Engineer: The binder covers a patch on a Methylobacterium response regulator made of an exposed helix, a cluster of aspartates and the neighboring loops.

The target sequence is: MEPSSPITTYRCICESVSHPEPCALVVDDDGLIRMDAMDILQDAGFRTFEASDGDKAMTLLAREHAVIVLLFTDVQMPGTRNGFAVARETASRWPHIAIVVASGHVRPEPGEMPEVARFIGKPFTSDMVHDHLRDILPDGRKPAPLRNREQAGSAP

The starting minibinder is: PDREEQREIVEAVMERRFRRIKNRVNLPRDENGRPVFTPDTYEFFRRLFRRIIRMMSERDGFDLALLDEEEFEELMEELLEVLAR

This is the structural model for those sequences.
Amino acid sequence: MEPSSPITTYRCICESVSHPEPCALVVDDDGLIRMDAMDILQDAGFRTFEASDGDKAMTLLAREHAVIVLLFTDVQMPGTRNGFAVARETASRWPHIAIVVASGHVRPEPGEMPEVARFIGKPFTSDMVHDHLRDILPDGRKPAPLRNREQAGSAP
Amino acid sequence: PDREEQREIVEAVMERRFRRIKNRVNLPRDENGRPVFTPDTYEFFRRLFRRIIRMMSERDGFDLALLDEEEFEELMEELLEVLAR
């Protein structure tokens, strides 16, 4: 049986913070790793788009760039664009989008990745991803869980 | 398929998927060159395993979404040991 505390209290809190949730794009050709990254980002408060290769990612970015604040991309993907290419084009065309590049073994050579992009290793943990996002996103683009992750009295 | 057949199918899918992913991530290695699954890498594979189980239960009607925690951990550890070889 649920406690007598009304759900209405939580609804009122949500209504007073009535900003649209920020959107992130996850790009990875491995479906399981892609969905894991999406779960981590959704737990951080993002809505997510996904793409299985760099060419599809660029098509989606051209359409949705106004609402996307974060690109989270793998490096090694089939097709004409790898993750470095997607990152470079995104930084050039839509500088408001924060960029995280994730890789297990590949390291960028100088100039291969935009200097504003952040590199994160695979495997990644939820905390590792969330900490990087707190560092690279301006406060106005952070979803609520990233602003209040260490708040007392709440489990993560 | 009965529960045992579904389990065998899940194990085969999991092994194949984890082998692909093992080559896509940076795993530390011991003195003999074998992968070591640290708590962080164990948790990474654990999240993926749970997702595969959930997807198969939701899409294909497999009962393995109801695996108790002990059964899940045993299967997870067995698969990671196979992958460490």
């Amino acid at each position: 049986m649920e406690p007598s505390s009304p759900i209405t209290t939580y609804r009122c809190i949500c209504e007073s913070v009535s900003h649209p949730e920020p959107c992130a794009l996850v790009v990875d050709d491995d479906g399981l790793i892609r969905m894991d990254a999406m779960d981590i980002l959704q737990d951080a408060g993002f809505r997510t788009f996904e793409a299985s290769d760099g060419d599809k990612a660029m098509t989606l970015l051209a359409r949705e760039h106004a609402v996307i604040v974060l690109l989270f991309t793998d490096v090694q993907m089939p097709g004409t664009r790898n993750g470095f290419a997607v990152a470079r084009e995104t930084a050039s065309r839509w500088p408001h989008i924060a960029i995280v590049v994730a890789s297990g073994h590949v390291r960028p050579e100088p100039g291969e990745m935009p200097e504003v992009a952040r590199f994160i290793g695979k495997p990644f943990t939820s905390d590792m991803v969330h900490d990087h996002l707190r560092d690279i996103l301006p406060d106005g683009r952070k979803p609520a869980p990233l602003r209040n992750r260490e708040q007392a009295g709440s489990a993560p | 398929p009965d529960r045992e057949e579904q389990r065998e199918i899940v194990e085969a899918v999991m092994e194949r998927r984890f082998r692909r992913i093992k080559n896509r991530v940076n795993l530390p290695r011991d003195e003999n060159g074998r992968p070591v699954f640290t708590p962080d890498t164990y948790e990474f594979f654990r999240r993926l395993f749970r997702r595969i189980i959930r997807m198969m239960s939701e899409r294909d009607g497999f009962d393995l979404a109801l695996l108790d925690e002990e059964e899940f951990e045993e299967l997870m550890e067995e698969l990671l040991e196979v992958l460490a070889r």

Analyst: The target's helix presents hydrophobic Leu32, Ile33 and Met35 beside Asp36 and Asp39. Its Asp28, Asp29 and Asp74 form the acidic cluster, and its loops contribute Gly104, His105 and Lys122 through Thr125. All structures and binding effects here are computed, not measured.

Engineer: The first trial is Pro28→Leu, at a binder loop residue with no lasting target contact. Is the prediction a gain, a loss or no change?

Analyst: A large loss. The variant has no reliably modelled position on the target. Proline restricts the backbone, so it may hold this loop in a shape the interface needs. The starting design remains the current lead.

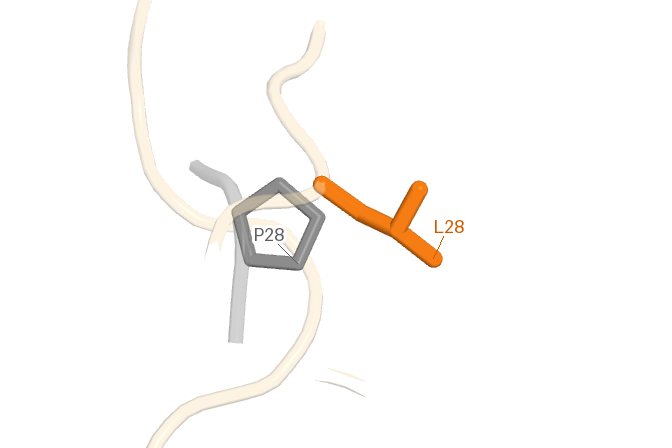
Pro28→Leu is overlaid on the earlier design's pose, with the old side chain gray and the new one orange; target residues, blue in other close-ups, are too distant to appear. Only one of the repeated predictions is pictured each time, with dashes for its possible hydrogen bonds; a bond that most other predictions lack is treated as absent in the text.

Engineer: The binder's Arg24, in helix 1, forms salt bridges with the acidic cluster, and its Thr41, in helix 2, rests on target Pro123. Are Arg24→Lys and Thr41→Ala together likely to harm binding?

Analyst: No, they are predicted to be beneficial, and both enter the current lead. Lys24 keeps the salt bridges and adds contact with target Asp30 and Ile33, while Ala41 only grazes Pro123. Binder Ile21 now reaches Asp30, and binder Phe44 reaches Ile33. Smaller side chains may let the helices settle closer, but neither mutation can be credited alone.

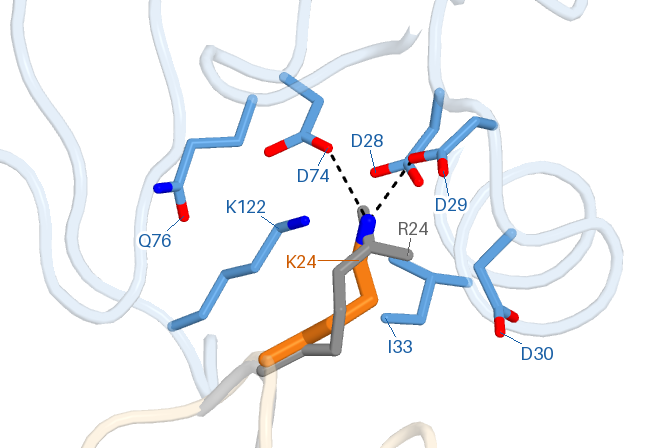
Arg24→Lys is shown with target Asp28, Asp29, Asp30, Ile33, Asp74, Gln76 and Lys122.

Engineer: Arg17, in the binder's first helix, lies against target Leu32. What's the predicted verdict on Arg17→Lys?

Analyst: Indifferent: no real change, so Arg17 stays. Lysine also touches Leu32, probably offering a similar hydrocarbon stem.

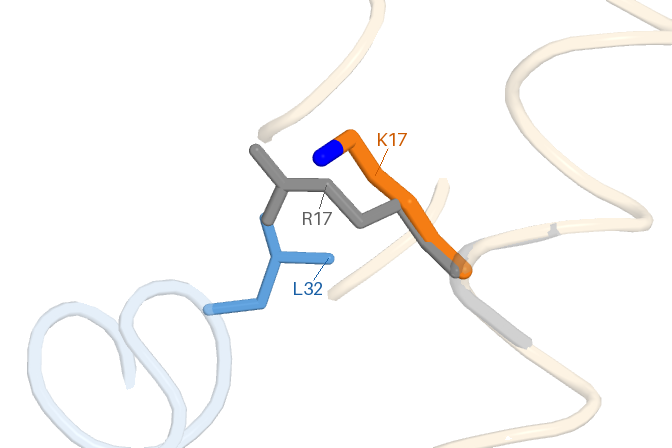
Arg17→Lys is shown beside target Leu32.

Engineer: Further along that helix, Asn23 has a backbone hydrogen bond to target His105. Does Asn23→Ser leave predicted binding unchanged?

Analyst: Yes, essentially unchanged, and it isn't adopted. Serine keeps the bond, as expected for a backbone interaction, though binder Ile21 loses contact with target Asp30.

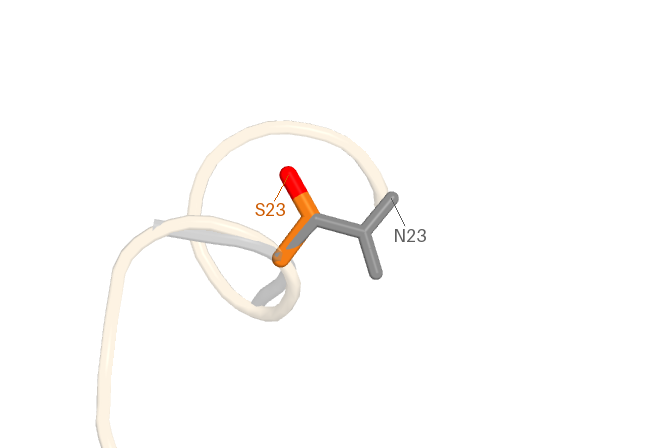
Asn23→Ser is shown with no target residue near enough to draw.

Engineer: Binder Val25, in the loop, touches target Lys122 and makes a backbone hydrogen bond to His105. Explain briefly how Val25→His changes binding.

Analyst: It sharply erodes predicted binding, so valine stays. No dependable bound arrangement emerges. The larger, more polar ring may not fit where the binder's loop meets the target's loops.

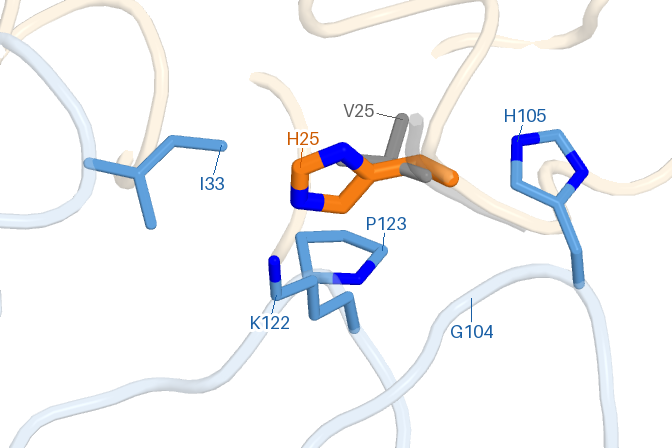
Val25→His is shown with target Ile33, Gly104, His105, Lys122 and Pro123.

Engineer: Back at binder Arg17, which leans on target Leu32, in which direction does Arg17→Ala push modelled binding?

Analyst: Nowhere; it stays about level, and the current lead keeps arginine. Alanine scarcely reaches Leu32. With both lysine and alanine tolerated, neither that contact nor the positive charge seems to contribute much.

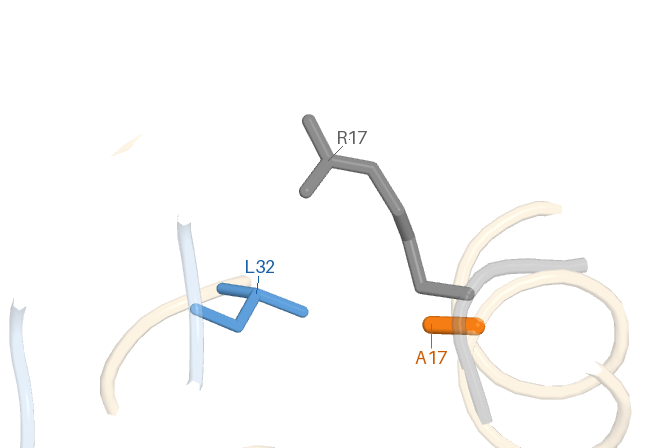
Arg17→Ala is shown next to target Leu32.

Engineer: The binder's Ala41, in helix 2, only brushes target Pro123. Gain, loss or no change from Ala41→Val?

Analyst: A predicted loss, so alanine is retained. Valine restores packing against Pro123, but binder Ile21 loses target Asp30. That contact also vanished harmlessly with Asn23→Ser, so it is unlikely to be the whole explanation. Like the original threonine, valine branches close to the backbone, and that bulk may prop the helix away from the target.

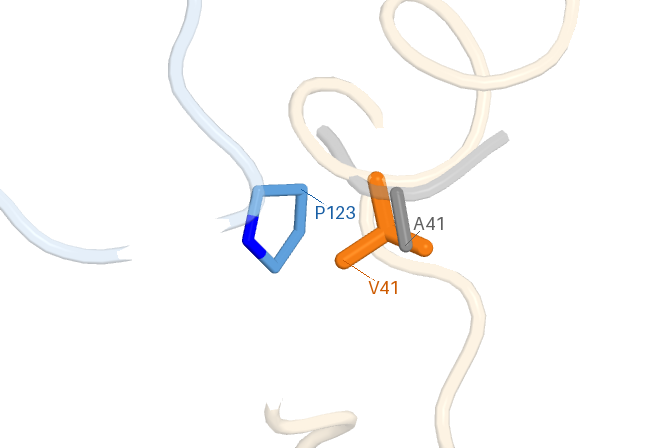
Ala41→Val is shown with target Pro123.

Engineer: Leu48, also in the binder's second helix, sits against target Leu32 and Asp36. Is Leu48→Phe likely to be harmful?

Analyst: Yes, predicted binding falls steeply, and leucine stays. Phenylalanine touches Leu32 but no longer Asp36. Binder Ile21 loses Leu32, and binder Lys24 loses Asp30 and Ile33, while new contacts form from Lys24 to target Gly104 and from binder Asn26 to target His105. The pattern suggests that the rigid ring tips the binder away from the target's helix and toward its loops.

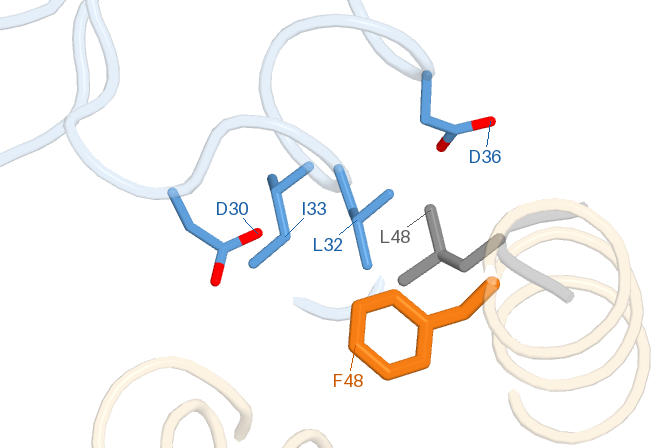
Leu48→Phe is shown with target Asp30, Leu32, Ile33 and Asp36.

Engineer: In helix 1, binder Ile21 nestles among target Asp30, Leu32 and Ile33. What's the binding verdict on Ile21→Tyr?

Analyst: Unfavorable: much weaker computed binding, so the mutation is dropped. Tyrosine keeps those neighbors and even hydrogen-bonds to Asp30. Binder Met55 picks up Leu32, while binder Lys24 loses Asp30. These contacts don't explain so large a fall. One possibility is that the ring is too bulky for this site.

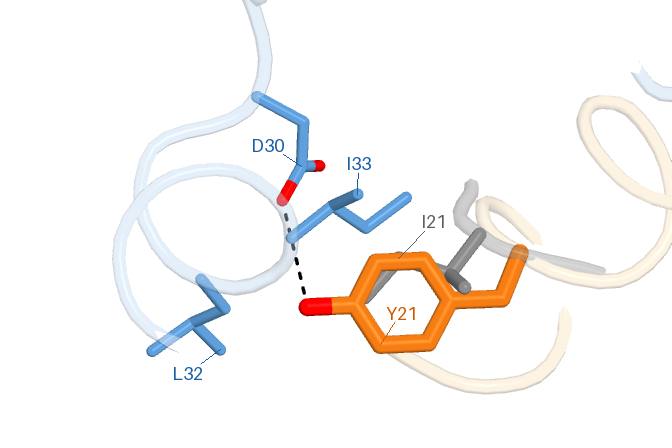
Ile21→Tyr is shown among target Asp30, Leu32 and Ile33.

Engineer: Binder Arg51, in helix 2, lies across target Leu32 and Met35 and forms a salt bridge with Asp39. Does Arg51→Asn leave binding unchanged?

Analyst: No, predicted binding goes up, and Asn51 joins the current lead. Asparagine keeps only the Met35 contact, and binder Lys24 loses its packing against target Asp30 and Ile33, so the contacts don't account for the gain. A shorter side chain may give up less freedom on binding, or removing a charge may ease repulsion along this arginine-rich binder helix.

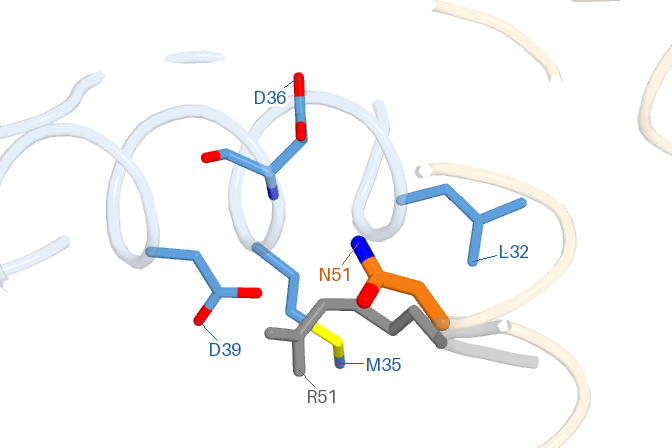
Arg51→Asn is shown with target Leu32, Met35, Asp36 and Asp39.

Engineer: On the same binder helix, Phe44 touches target Ile33, Pro123 and Phe124. How does Phe44→Tyr change binding?

Analyst: It erodes modelled binding, so phenylalanine is kept. Tyrosine holds on to Pro123 and Phe124 but loses Ile33. Binder Lys24 regains Ile33 and binder Arg54 reaches target Met35, without making up the difference. The added hydroxyl probably suits this hydrophobic site poorly, since burying a polar group is costly unless it finds a partner.

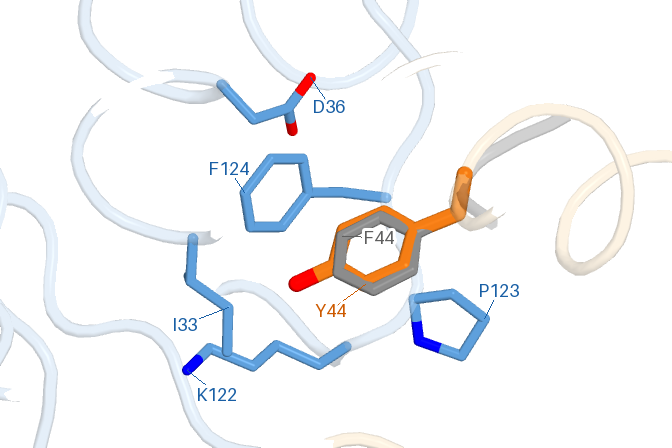
Phe44→Tyr is shown with target Ile33, Asp36, Lys122, Pro123 and Phe124.

Engineer: Binder Asn23 still has its backbone hydrogen bond to target His105. In which direction does Asn23→Glu push binding?

Analyst: Predicted binding stays put, and Asn23 remains. Glutamate keeps the same bond, just as serine did. The side chain seems to matter little here, even when it carries a negative charge.

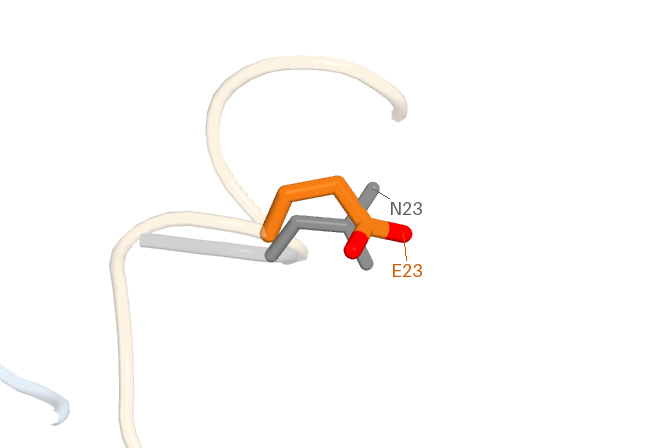
Asn23→Glu is shown without target residues, none being close enough to draw.

Engineer: Returning to binder Ile21, which contacts target Asp30, Leu32 and Ile33, is Ile21→Val a gain, a loss or no change?

Analyst: No real change is predicted, so isoleucine stays. Valine touches only Ile33, but binder Lys24 recovers its packing against Asp30 and Ile33, which may compensate. Set beside the tyrosine trial, this suggests that the site tolerates a slightly smaller side chain far better than a much larger one.

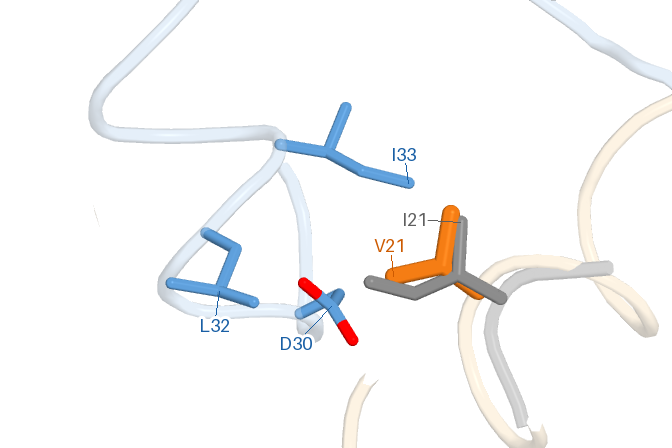
Ile21→Val is shown with target Asp30, Leu32 and Ile33.

Engineer: Met55, further along the binder's second helix, rests against target Met35. Is Met55→Leu likely to harm binding?

Analyst: No, it is expected to be neutral, and the current lead keeps methionine. Leucine makes the same contact, so another hydrophobic side chain of similar size appears to serve about as well.

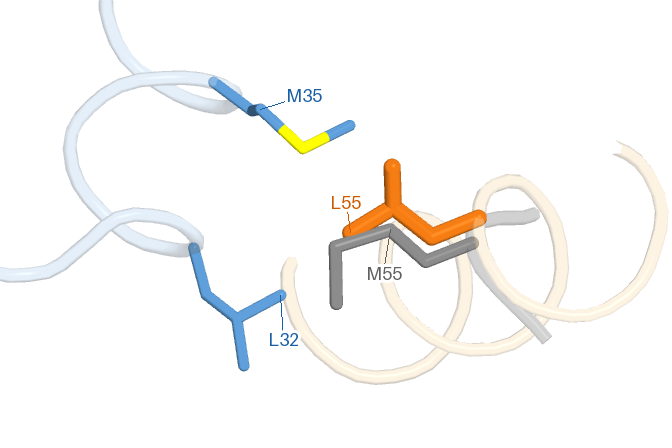
Met55→Leu is shown near target Leu32 and Met35.

Engineer: Binder Phe49, in helix 2, has no persistent contact with the target. What's the binding verdict on Phe49→Ala?

Analyst: Favorable: stronger predicted binding, and Ala49 is carried forward. Alanine makes no lasting target contact either, but binder Asn51 gains a hydrogen bond to target Asp39. The effect is presumably indirect. Removing the ring may alter the binder's internal packing and let helix 2 meet the target at a better angle.

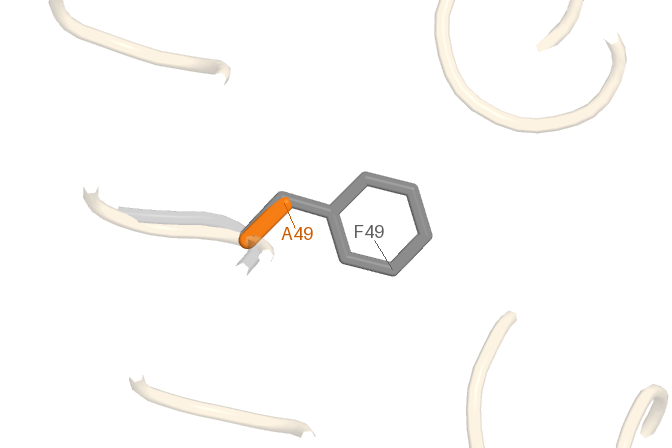
Phe49→Ala is shown with no target residue within drawing distance.

Engineer: Which design comes out best overall?

Analyst: The one carrying Arg24→Lys, Thr41→Ala, Arg51→Asn and Phe49→Ala. It is predicted to bind far better than the starting design, and its interface is modelled with confidence.

Its sequence is: PDREEQREIVEAVMERRFRRIKNKVNLPRDENGRPVFTPDAYEFFRRLARNIIRMMSERDGFDLALLDEEEFEELMEELLEVLAR

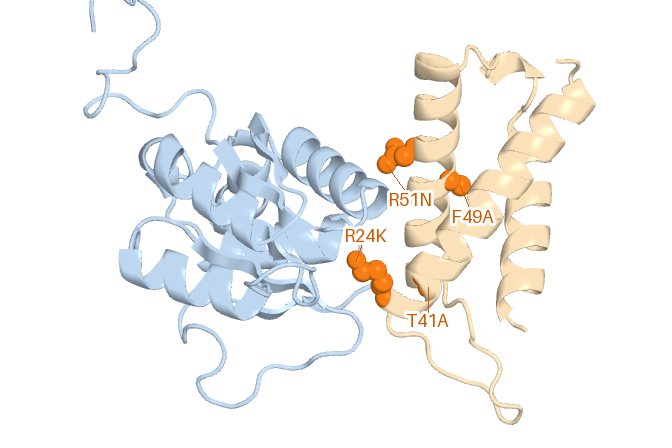
The whole final complex is shown with the target pale blue, the binder pale orange and the side chains that differ from the start as orange spheres.

Engineer: So what does this target want from a binder?

Analyst: The predictions favor closely fitted hydrophobic side chains around target Leu32 and Ile33: isoleucine or valine at binder position 21, leucine at 48, and phenylalanine at 44, which also reaches target Pro123 and Phe124. For the acidic cluster, they favor a positive side chain at binder position 24, with lysine there and alanine at 41 doing better as a pair than arginine and threonine. In the binder's loop, they favor keeping the compact Val25 and the rigid Pro28.

Along the target's helix, the best model has binder Arg47 paired with Asp36, and binder Asn51 and Arg54 meeting Asp39, though neither arginine is tested by mutation. Asparagine is preferred to arginine at 51, and alanine to phenylalanine at 49, away from the interface. Binder positions 17, 23 and 55 tolerate the substitutions tried.

The predictions argue against rings at binder positions 21, 25 and 48, a hydroxyl on the ring at 44, valine at 41, and leucine in place of Pro28. On this surface, they favor side chains that fit the available space over larger ones that add a contact.